# Side-chain replacements in a minibinder against a PIN domain protein

The target is a PIN domain-containing protein from Cytophagales, possibly one domain of a larger chain. Its binding site is a mostly helical surface, with a strand and loops alongside, that mixes hydrophobic, polar and charged residues.

Target sequence: MNLVVDTNIVFSAILNTNSRIANILTKPDSGLIFHAPTYLLSELVEHRQKLKKALKLSTSEILELTHLVTHRIHFIEEEQVSSQNWITADQLTAAVDSDDIAFVALALELKCALWTGDKKLQREISDIEILSTNLLEGMIKS

Starting minibinder, 83 residues: MDIEETVKIFKKVLEKSKSKSYRQFLVETFAEEIEDEEEREEFKKLMLELFEKYFGKGNYKFNSLEDQEDFFSEMEEILKKFQ

Predicted starting complex, target first:
């Protein structure tokens, strides 16, 4: 099952590598294929000092945790998403946060769900499936 | 900036570094350890040029073990300038 992964999902996993979220991202043979826009990487750069301060870790240690959490995520360049899907995502996110455009655009392009804890997205956007961590955990338990 | 630790990270994530966005993320993150803005920009420039030299033609593999050794040796020389 293909999924697009939200920024806050990745941040949560970095902040607690024993979390449910981190376990889902790192579990081998889960049947999940993770994708994210490269916009997520610029969010990691932007918030790097917050992560270092919260965890009291060096640059190398933050990068090791980031790699651990994201090594199964396929990062998709903005140019790989069609102009029409960018336009559609912009329209769909008009009533929500513009930071969500890249994630919605990629979910439209890949025709897959967006994994997020953002309940406002779940209420406001129906054109793509929105999966919470609880729903996703229920799908992968054996 | 610990040269040995830095090279270890780049070796660990080399496959991901094939992405221009991912290599820029790595280089910018390490560059933040450099307080002087002029030195920071020079570090970013040198590191990204090194990646372009070995991977900029769409070649995502080293042509030989010698090329791989040269890449990391050149990286070490850059890192020494910003110790």
């Amino acid at each position: 099952m293909n999924l697009v992964v939200d920024t806050n999902i990745v941040f949560s996993a970095i902040l607690n590598t024993n979390s449910r979220i981190a376990n889902i991202l790192t579990k081998p043979d889960s049947g999940l294929i993770f994708h994210a826009p490269t916009y997520l990487l610029s969010e990691l750069v932007e918030h790097r000092q917050k992560l270092k301060k919260a965890l009291k870790l060096s640059t190398s240690e933050i990068l090791e945790l980031t790699h651990l959490v994201t090594h199964r995520i396929h990062f998709i360049e903005e140019e790989q998403v069609s102009s029409q899907n960018w336009i559609t995502a912009d329209q769909l996110t008009a009533a929500v946060d513009s930071d969500d455009i890249a994630f919605v655009a990629l979910a439209l392009e890949l025709k897959c769900a967006l994994w997020t804890g953002d309940k406002k997205l779940q209420r406001e956007i129906s054109d793509i499936e929105i999966l919470s961590t609880n729903l996703l955990e229920g799908m992968i338990k054996s | 900036m610990d040269i040995e630790e830095t090279v270890k990270i780049f070796k660990k994530v080399l496959e991901k570094s094939k992405s221009k966005s991912y290599r820029q993320f790595l280089v910018e993150t390490f560059a933040e350890e450099i307080e002087d803005e002029e030195e920071r920009e020079e570090f970013k420039k040198l590191m990204l040029e090194l990646f372009e030299k070995y991977f900029g033609k769409g070649n995502y593999k080293f042509n030989s073990l010698e090329d791989q050794e040269d890449f990391f040796s050149e990286m070490e020389e850059i890192l020494k300038k910003f110790q």

All structures and changes in binding described here are computed predictions, not experimental observations. Each step makes one or more replacements in the template, the best design so far, and is compared with it.

## L26A+F30I

What happens when two hydrophobic side chains in binder helix 2 shrink?

Prediction: L26A+F30I is predicted to be damaging. In the template, both residues rest against target L63, and F30 also meets target T59. The variant cannot be placed reliably on the target. Smaller side chains probably leave this patch poorly covered, although neither replacement can be blamed alone. The starting design remains the template.

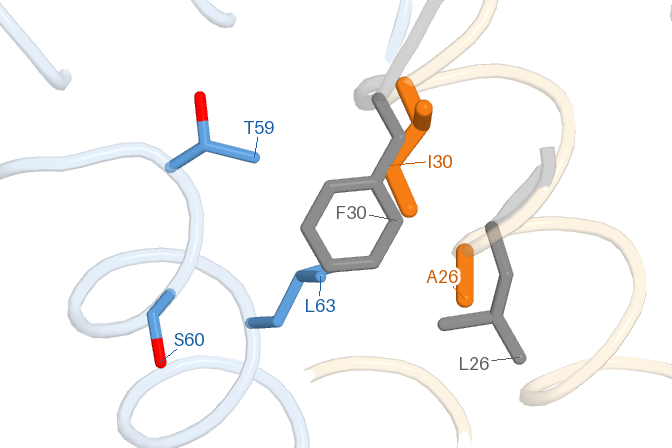
L26A+F30I is shown with old side chains in gray, new ones in orange, and target T59, S60 and L63 in blue. Each close-up shows one of several predicted models, with close polar atoms joined by dashes; only those that persist from model to model count as bonds in the text.

## E5G

What does removing the side chain at binder position 5 do?

Prediction: E5G gives a predicted gain and is carried forward. Glutamate at this helix 1 position only grazes target S60, as does glycine, but binder F30 now packs against that serine. Removing bulk may let the binder settle closer.

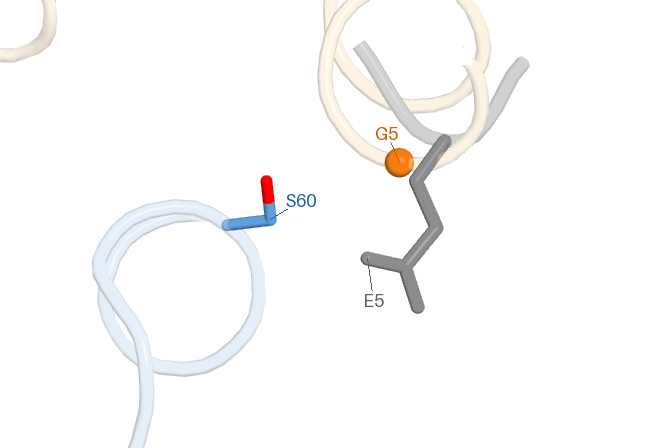
E5G is shown beside target S60.

## K12L

How does leucine compare with lysine at position 12 of binder helix 1?

Prediction: K12L is predicted to be advantageous and joins the template. Lysine forms a salt bridge with target E64 and lies against target H67. Leucine keeps only the histidine contact, and binder F30 loses its contact with target S60. A compact nonpolar side chain may suit the histidine ring well enough to outweigh these losses.

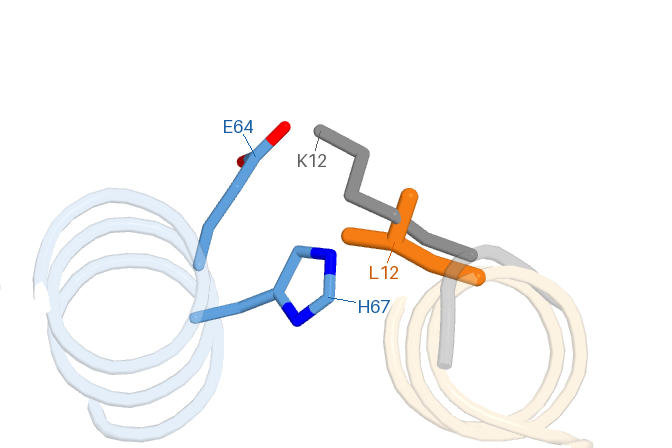
K12L is shown with target E64 and H67.

## E33K

What follows from reversing the charge at position 33 of binder helix 2?

Prediction: E33K brings a large predicted loss and is discarded. The glutamate packs against target T59 and hydrogen-bonds to it, whereas the lysine variant has no dependable bound arrangement. Lysine cannot accept a hydrogen bond from the threonine hydroxyl, and nearby target K52 may repel it.

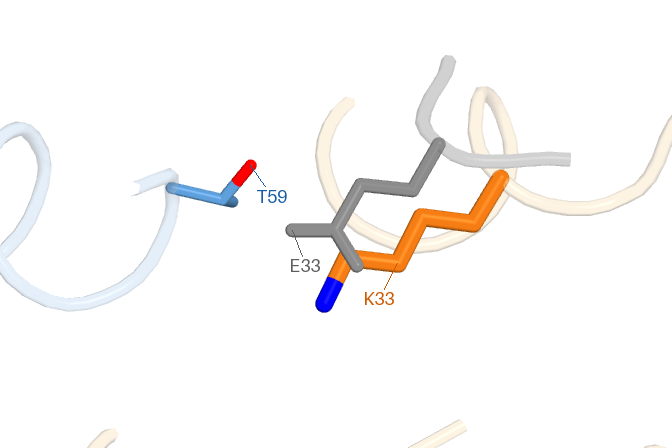
E33K is shown next to target T59.

## K16S

How does the binder respond to a short polar residue at position 16 of helix 1?

Prediction: K16S is predicted to stabilize the complex and is kept. Lysine leans on target H71 and hydrogen-bonds to the backbone of target I73, while serine merely brushes target H67. Elsewhere, binder Y22 gains a hydrogen bond to target T70 and binder F30 returns to target S60, although binder I9 and E28 part from target S60 and V45, respectively. The benefit seems to come from this resettling more than from serine's own contact.

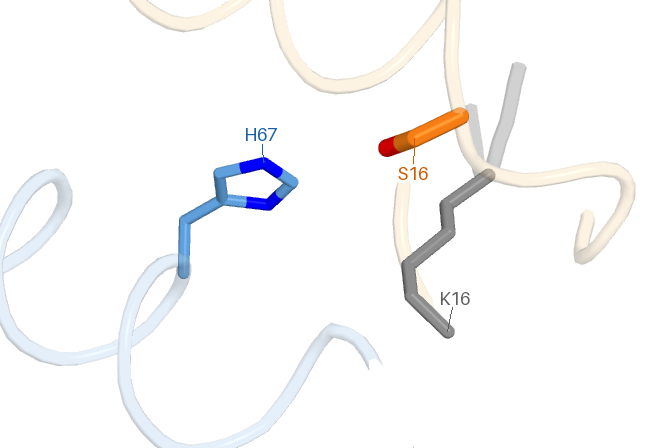
K16S is shown near target H67, with the old binder laid onto the new pose.

## F10W

What is the effect of a larger aromatic ring at position 10 of binder helix 1?

Prediction: F10W is predicted to destabilize the complex, so phenylalanine stays. Neither residue touches the target consistently, and the contacts do not explain the result.

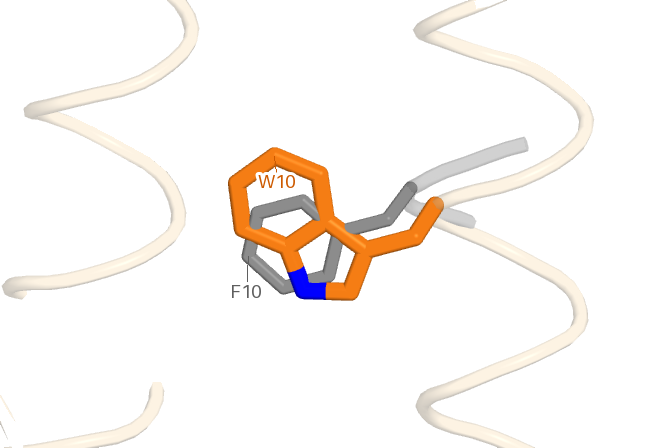
F10W is shown with no target residue close enough to draw.

## G5T+F30W+E33N

What if binder position 5 in helix 1 changes together with positions 30 and 33 in helix 2?

Prediction: G5T+F30W+E33N is predicted to be severely damaging and is dropped. In the template, G5 skims target S60, and F30 covers target T59, S60 and L63. Binder E33 holds target T59 and by now also forms a salt bridge with target K52. No convincing pose emerges for the variant. Crowding around target S60 and loss of the negative charge are both plausible causes, but their effects cannot be separated.

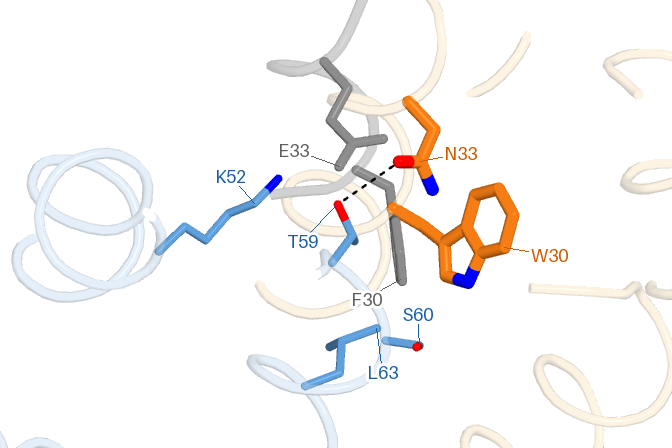
F30W+E33N is shown with target K52, T59, S60 and L63.

## E32D

Does the length of the acidic side chain at position 32 of binder helix 2 matter?

Prediction: E32D causes a large predicted loss, and the template is unchanged. Aspartate retains glutamate's packing and salt bridge with target R48 and adds a hydrogen bond to target Q49. Binder T29 also reaches the arginine. However, binder F25 leaves target L41, binder F30 leaves target S60, and binder E33 loses its salt bridge to target K52. The shorter acid may satisfy its own partners by pulling the helix away from more valuable ones.

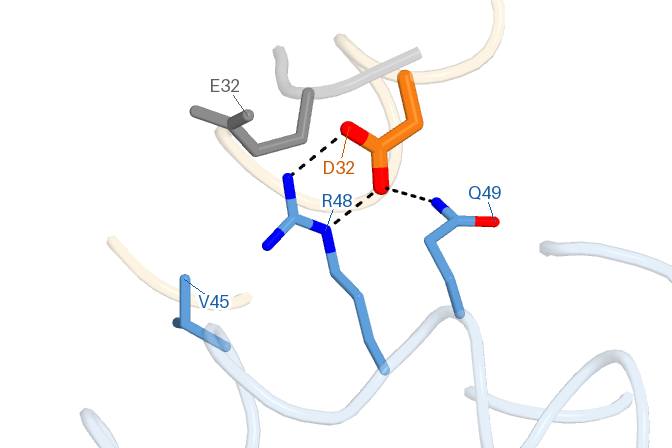
E32D is shown among target V45, R48 and Q49.

## G5L

How does leucine fare in place of the glycine in binder helix 1?

Prediction: G5L is predicted to destabilize the complex greatly, so glycine remains. Leucine packs against target S60, which glycine hardly reaches, but binder F30 loses that same contact. Together with E5G, this suggests that bulk at position 5 interferes with the binder's fit.

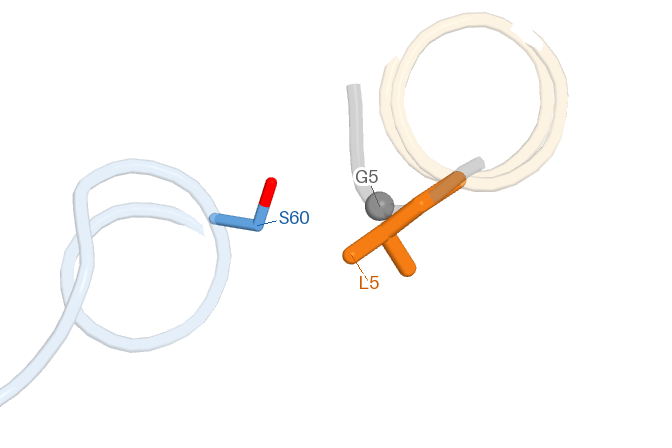
G5L is shown beside target S60.

## L12F

What does an aromatic ring do at binder position 12?

Prediction: L12F is predicted to be highly damaging and is not kept. Leucine by now touches target H67 only lightly, and phenylalanine packs against it more fully. Meanwhile, binder I9, F30 and E33 lose their respective contacts with target L63, S60 and K52. The rigid ring may prop the binder away from the rest of the site.

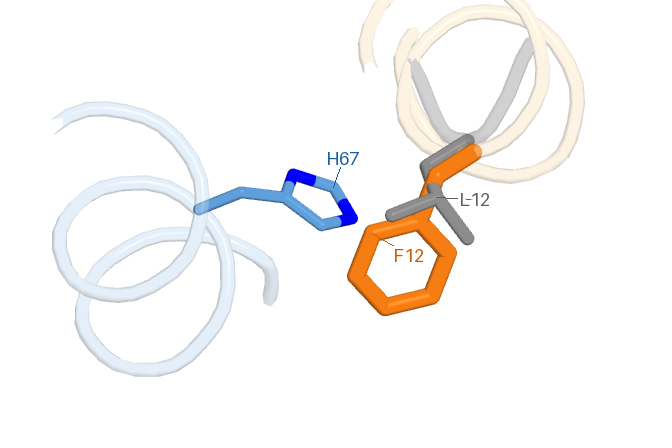
L12F is shown against target H67.

## F25Y

What comes of adding a hydroxyl to the ring at position 25 of binder helix 2?

Prediction: F25Y produces a large predicted loss and is set aside. Both rings sit among target L41, L44, V45, L63 and T66. With tyrosine, binder F30 slips off target S60 and the salt bridge between binder E33 and target K52 breaks. This largely hydrophobic pocket probably accommodates a hydroxyl poorly, since burying one without a hydrogen-bond partner is costly.

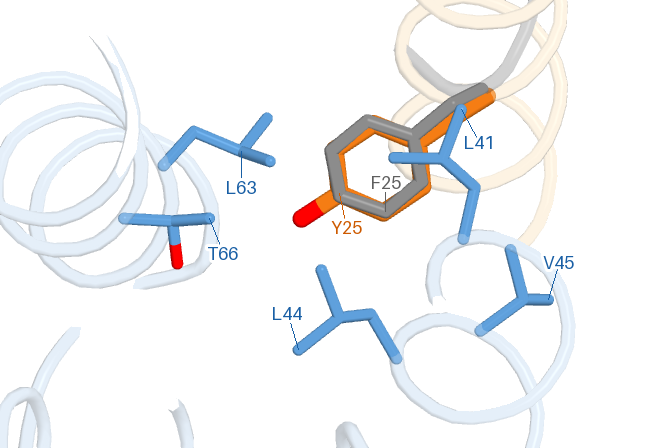
F25Y is shown with target L41, L44, V45, L63 and T66.

## S21D+E33F

What if binder helix 2 gains an acid at position 21 and an aromatic ring at 33?

Prediction: S21D+E33F is predicted to be strongly destabilizing, and the template stands. Binder S21 hydrogen-bonds to target E77, and binder E33 engages target K52 and T59. The variant's position on the target is too uncertain to assign contacts. Aspartate may repel target E77, and phenylalanine cannot make glutamate's polar bonds, so either or both could be responsible.

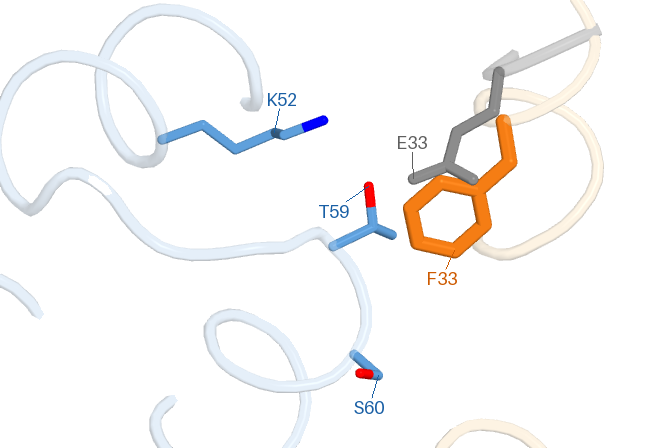
E33F is shown near target K52, T59 and S60, with the variant laid onto the earlier design's pose.

## F25I

How does a branched aliphatic side chain compare with the ring at binder position 25?

Prediction: F25I leads to a large predicted loss, so phenylalanine is retained. The ring spans the pocket from target L41 to L63, while the isoleucine variant finds no reliable placement. Taken with F25Y, this suggests that the pocket needs phenylalanine's size and flat shape as well as its nonpolar character.

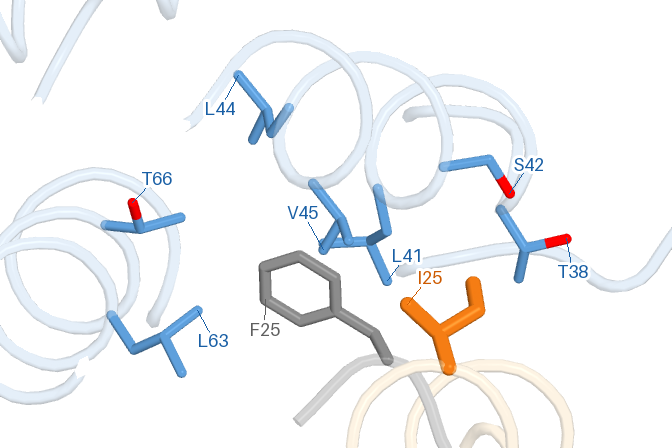
F25I is shown amid target T38, L41, S42, L44, V45, L63 and T66.

## E32W

What happens when a large neutral ring replaces the acid at binder position 32?

Prediction: E32W is predicted to be tolerated, with essentially no change, and is not adopted. Tryptophan gives up the salt bridge with target R48 but still packs against it. Aromatic rings often pair well with arginine, which may compensate, and the negative charge appears dispensable.

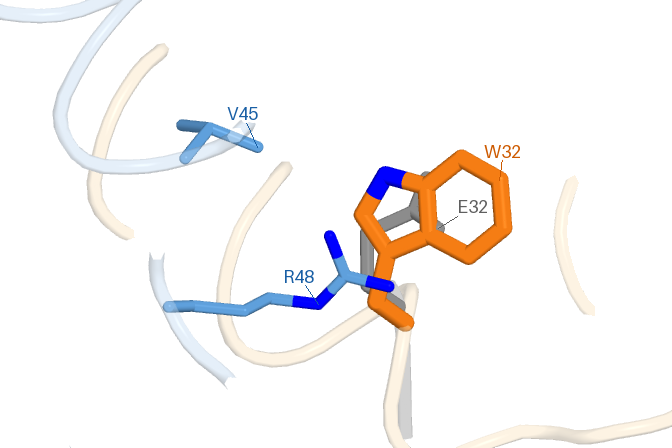
E32W is shown with target V45 and R48.

## E15A+K18M

What results when two charged binder residues with no lasting target contact become nonpolar?

Prediction: E15A+K18M yields a predicted gain, and both enter the template. Position 15 in helix 1 still makes no regular contact, but M18, in the following loop, now lies against target H71. Flexible methionine plausibly extends the packed surface, although a contribution from the helix-favoring alanine cannot be excluded.

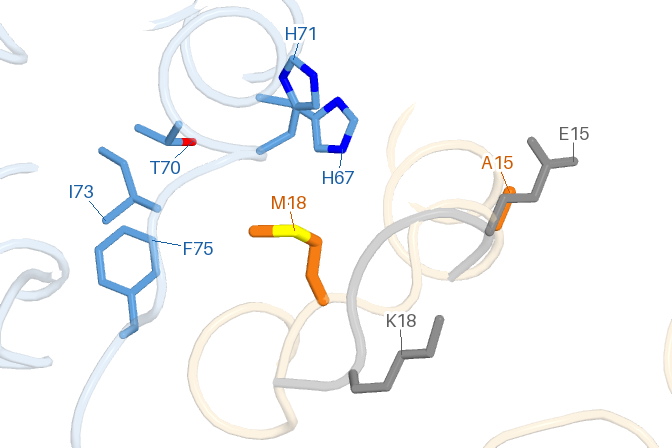
E15A+K18M is shown with target H67, T70, H71, I73 and F75, with the old binder laid onto the new pose.

## I9V+S21A+E32L

How does a smaller residue in binder helix 1 combine with two nonpolar replacements in helix 2?

Prediction: I9V+S21A+E32L is predicted to be advantageous, and all three are carried forward. Binder I9 contacts target L63 and E64, whereas valine contacts target S60 and L63. Alanine gives up serine's hydrogen bond to target E77 and only skims target T38, L41 and E77. Leucine keeps the packing against target R48 without the salt bridge. The lost polar bonds may be worth little where water competes for them, but no single replacement can be credited.

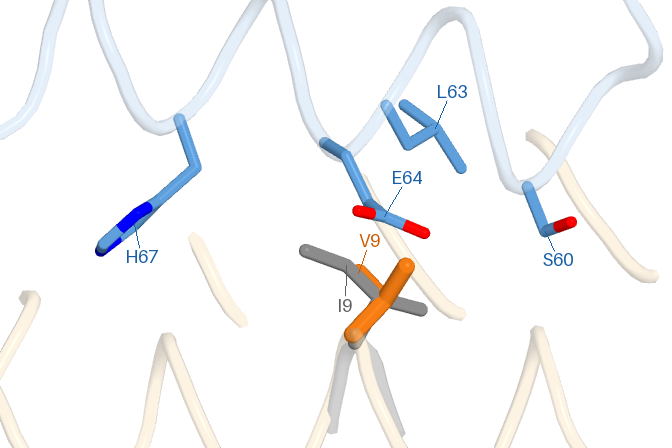
I9V is shown with target S60, L63, E64 and H67.

## The resulting design

The best design carries E5G+I9V+K12L+E15A+K16S+K18M+S21A+E32L. It shows a large predicted gain over the start, and its interface is modelled with confidence.

Final sequence: MDIEGTVKVFKLVLASSMSKAYRQFLVETFALEIEDEEEREEFKKLMLELFEKYFGKGNYKFNSLEDQEDFFSEMEEILKKFQ

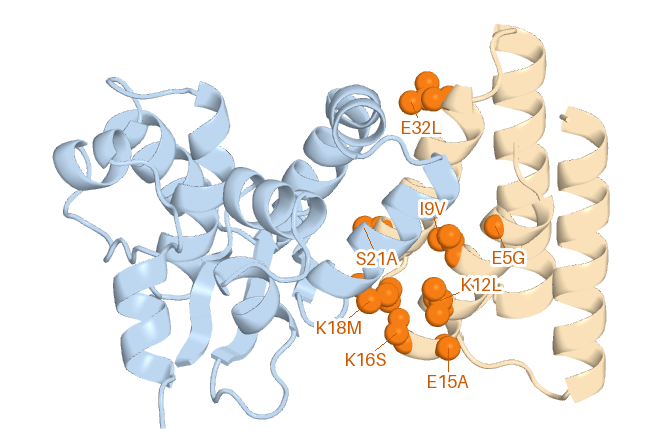
The final complex is shown with the target in pale blue, the binder in pale orange, and side chains that differ from the start as orange spheres.

## What does this target want from a binder?

The predictions favor a hydrophobic face on binder helix 2. Phenylalanine at 25 fills the pocket of target L41, L44, V45, L63 and T66, while binder L26, T29 and F30 surround target L63. Binder Y22 packs against target L41 and F75 and hydrogen-bonds to target T70. Glutamate at 33 is favored for its bonds to target K52 and T59, whereas position 32 can meet target R48 with an uncharged side chain.

On binder helix 1, the predictions favor modest size: glycine at 5, valine at 9, and L12, V13 and S16 around target H67. In the final model, binder K8 forms a salt bridge with target E64, and binder M18 reaches from the loop to target H71 and F75.

They disfavor bulk at binder position 5, tryptophan at 10, phenylalanine at 12, tyrosine or isoleucine at 25, aspartate at 32 and lysine at 33. Several of these add a local contact while others vanish, so a replacement is best judged by its predicted effect across the whole interface.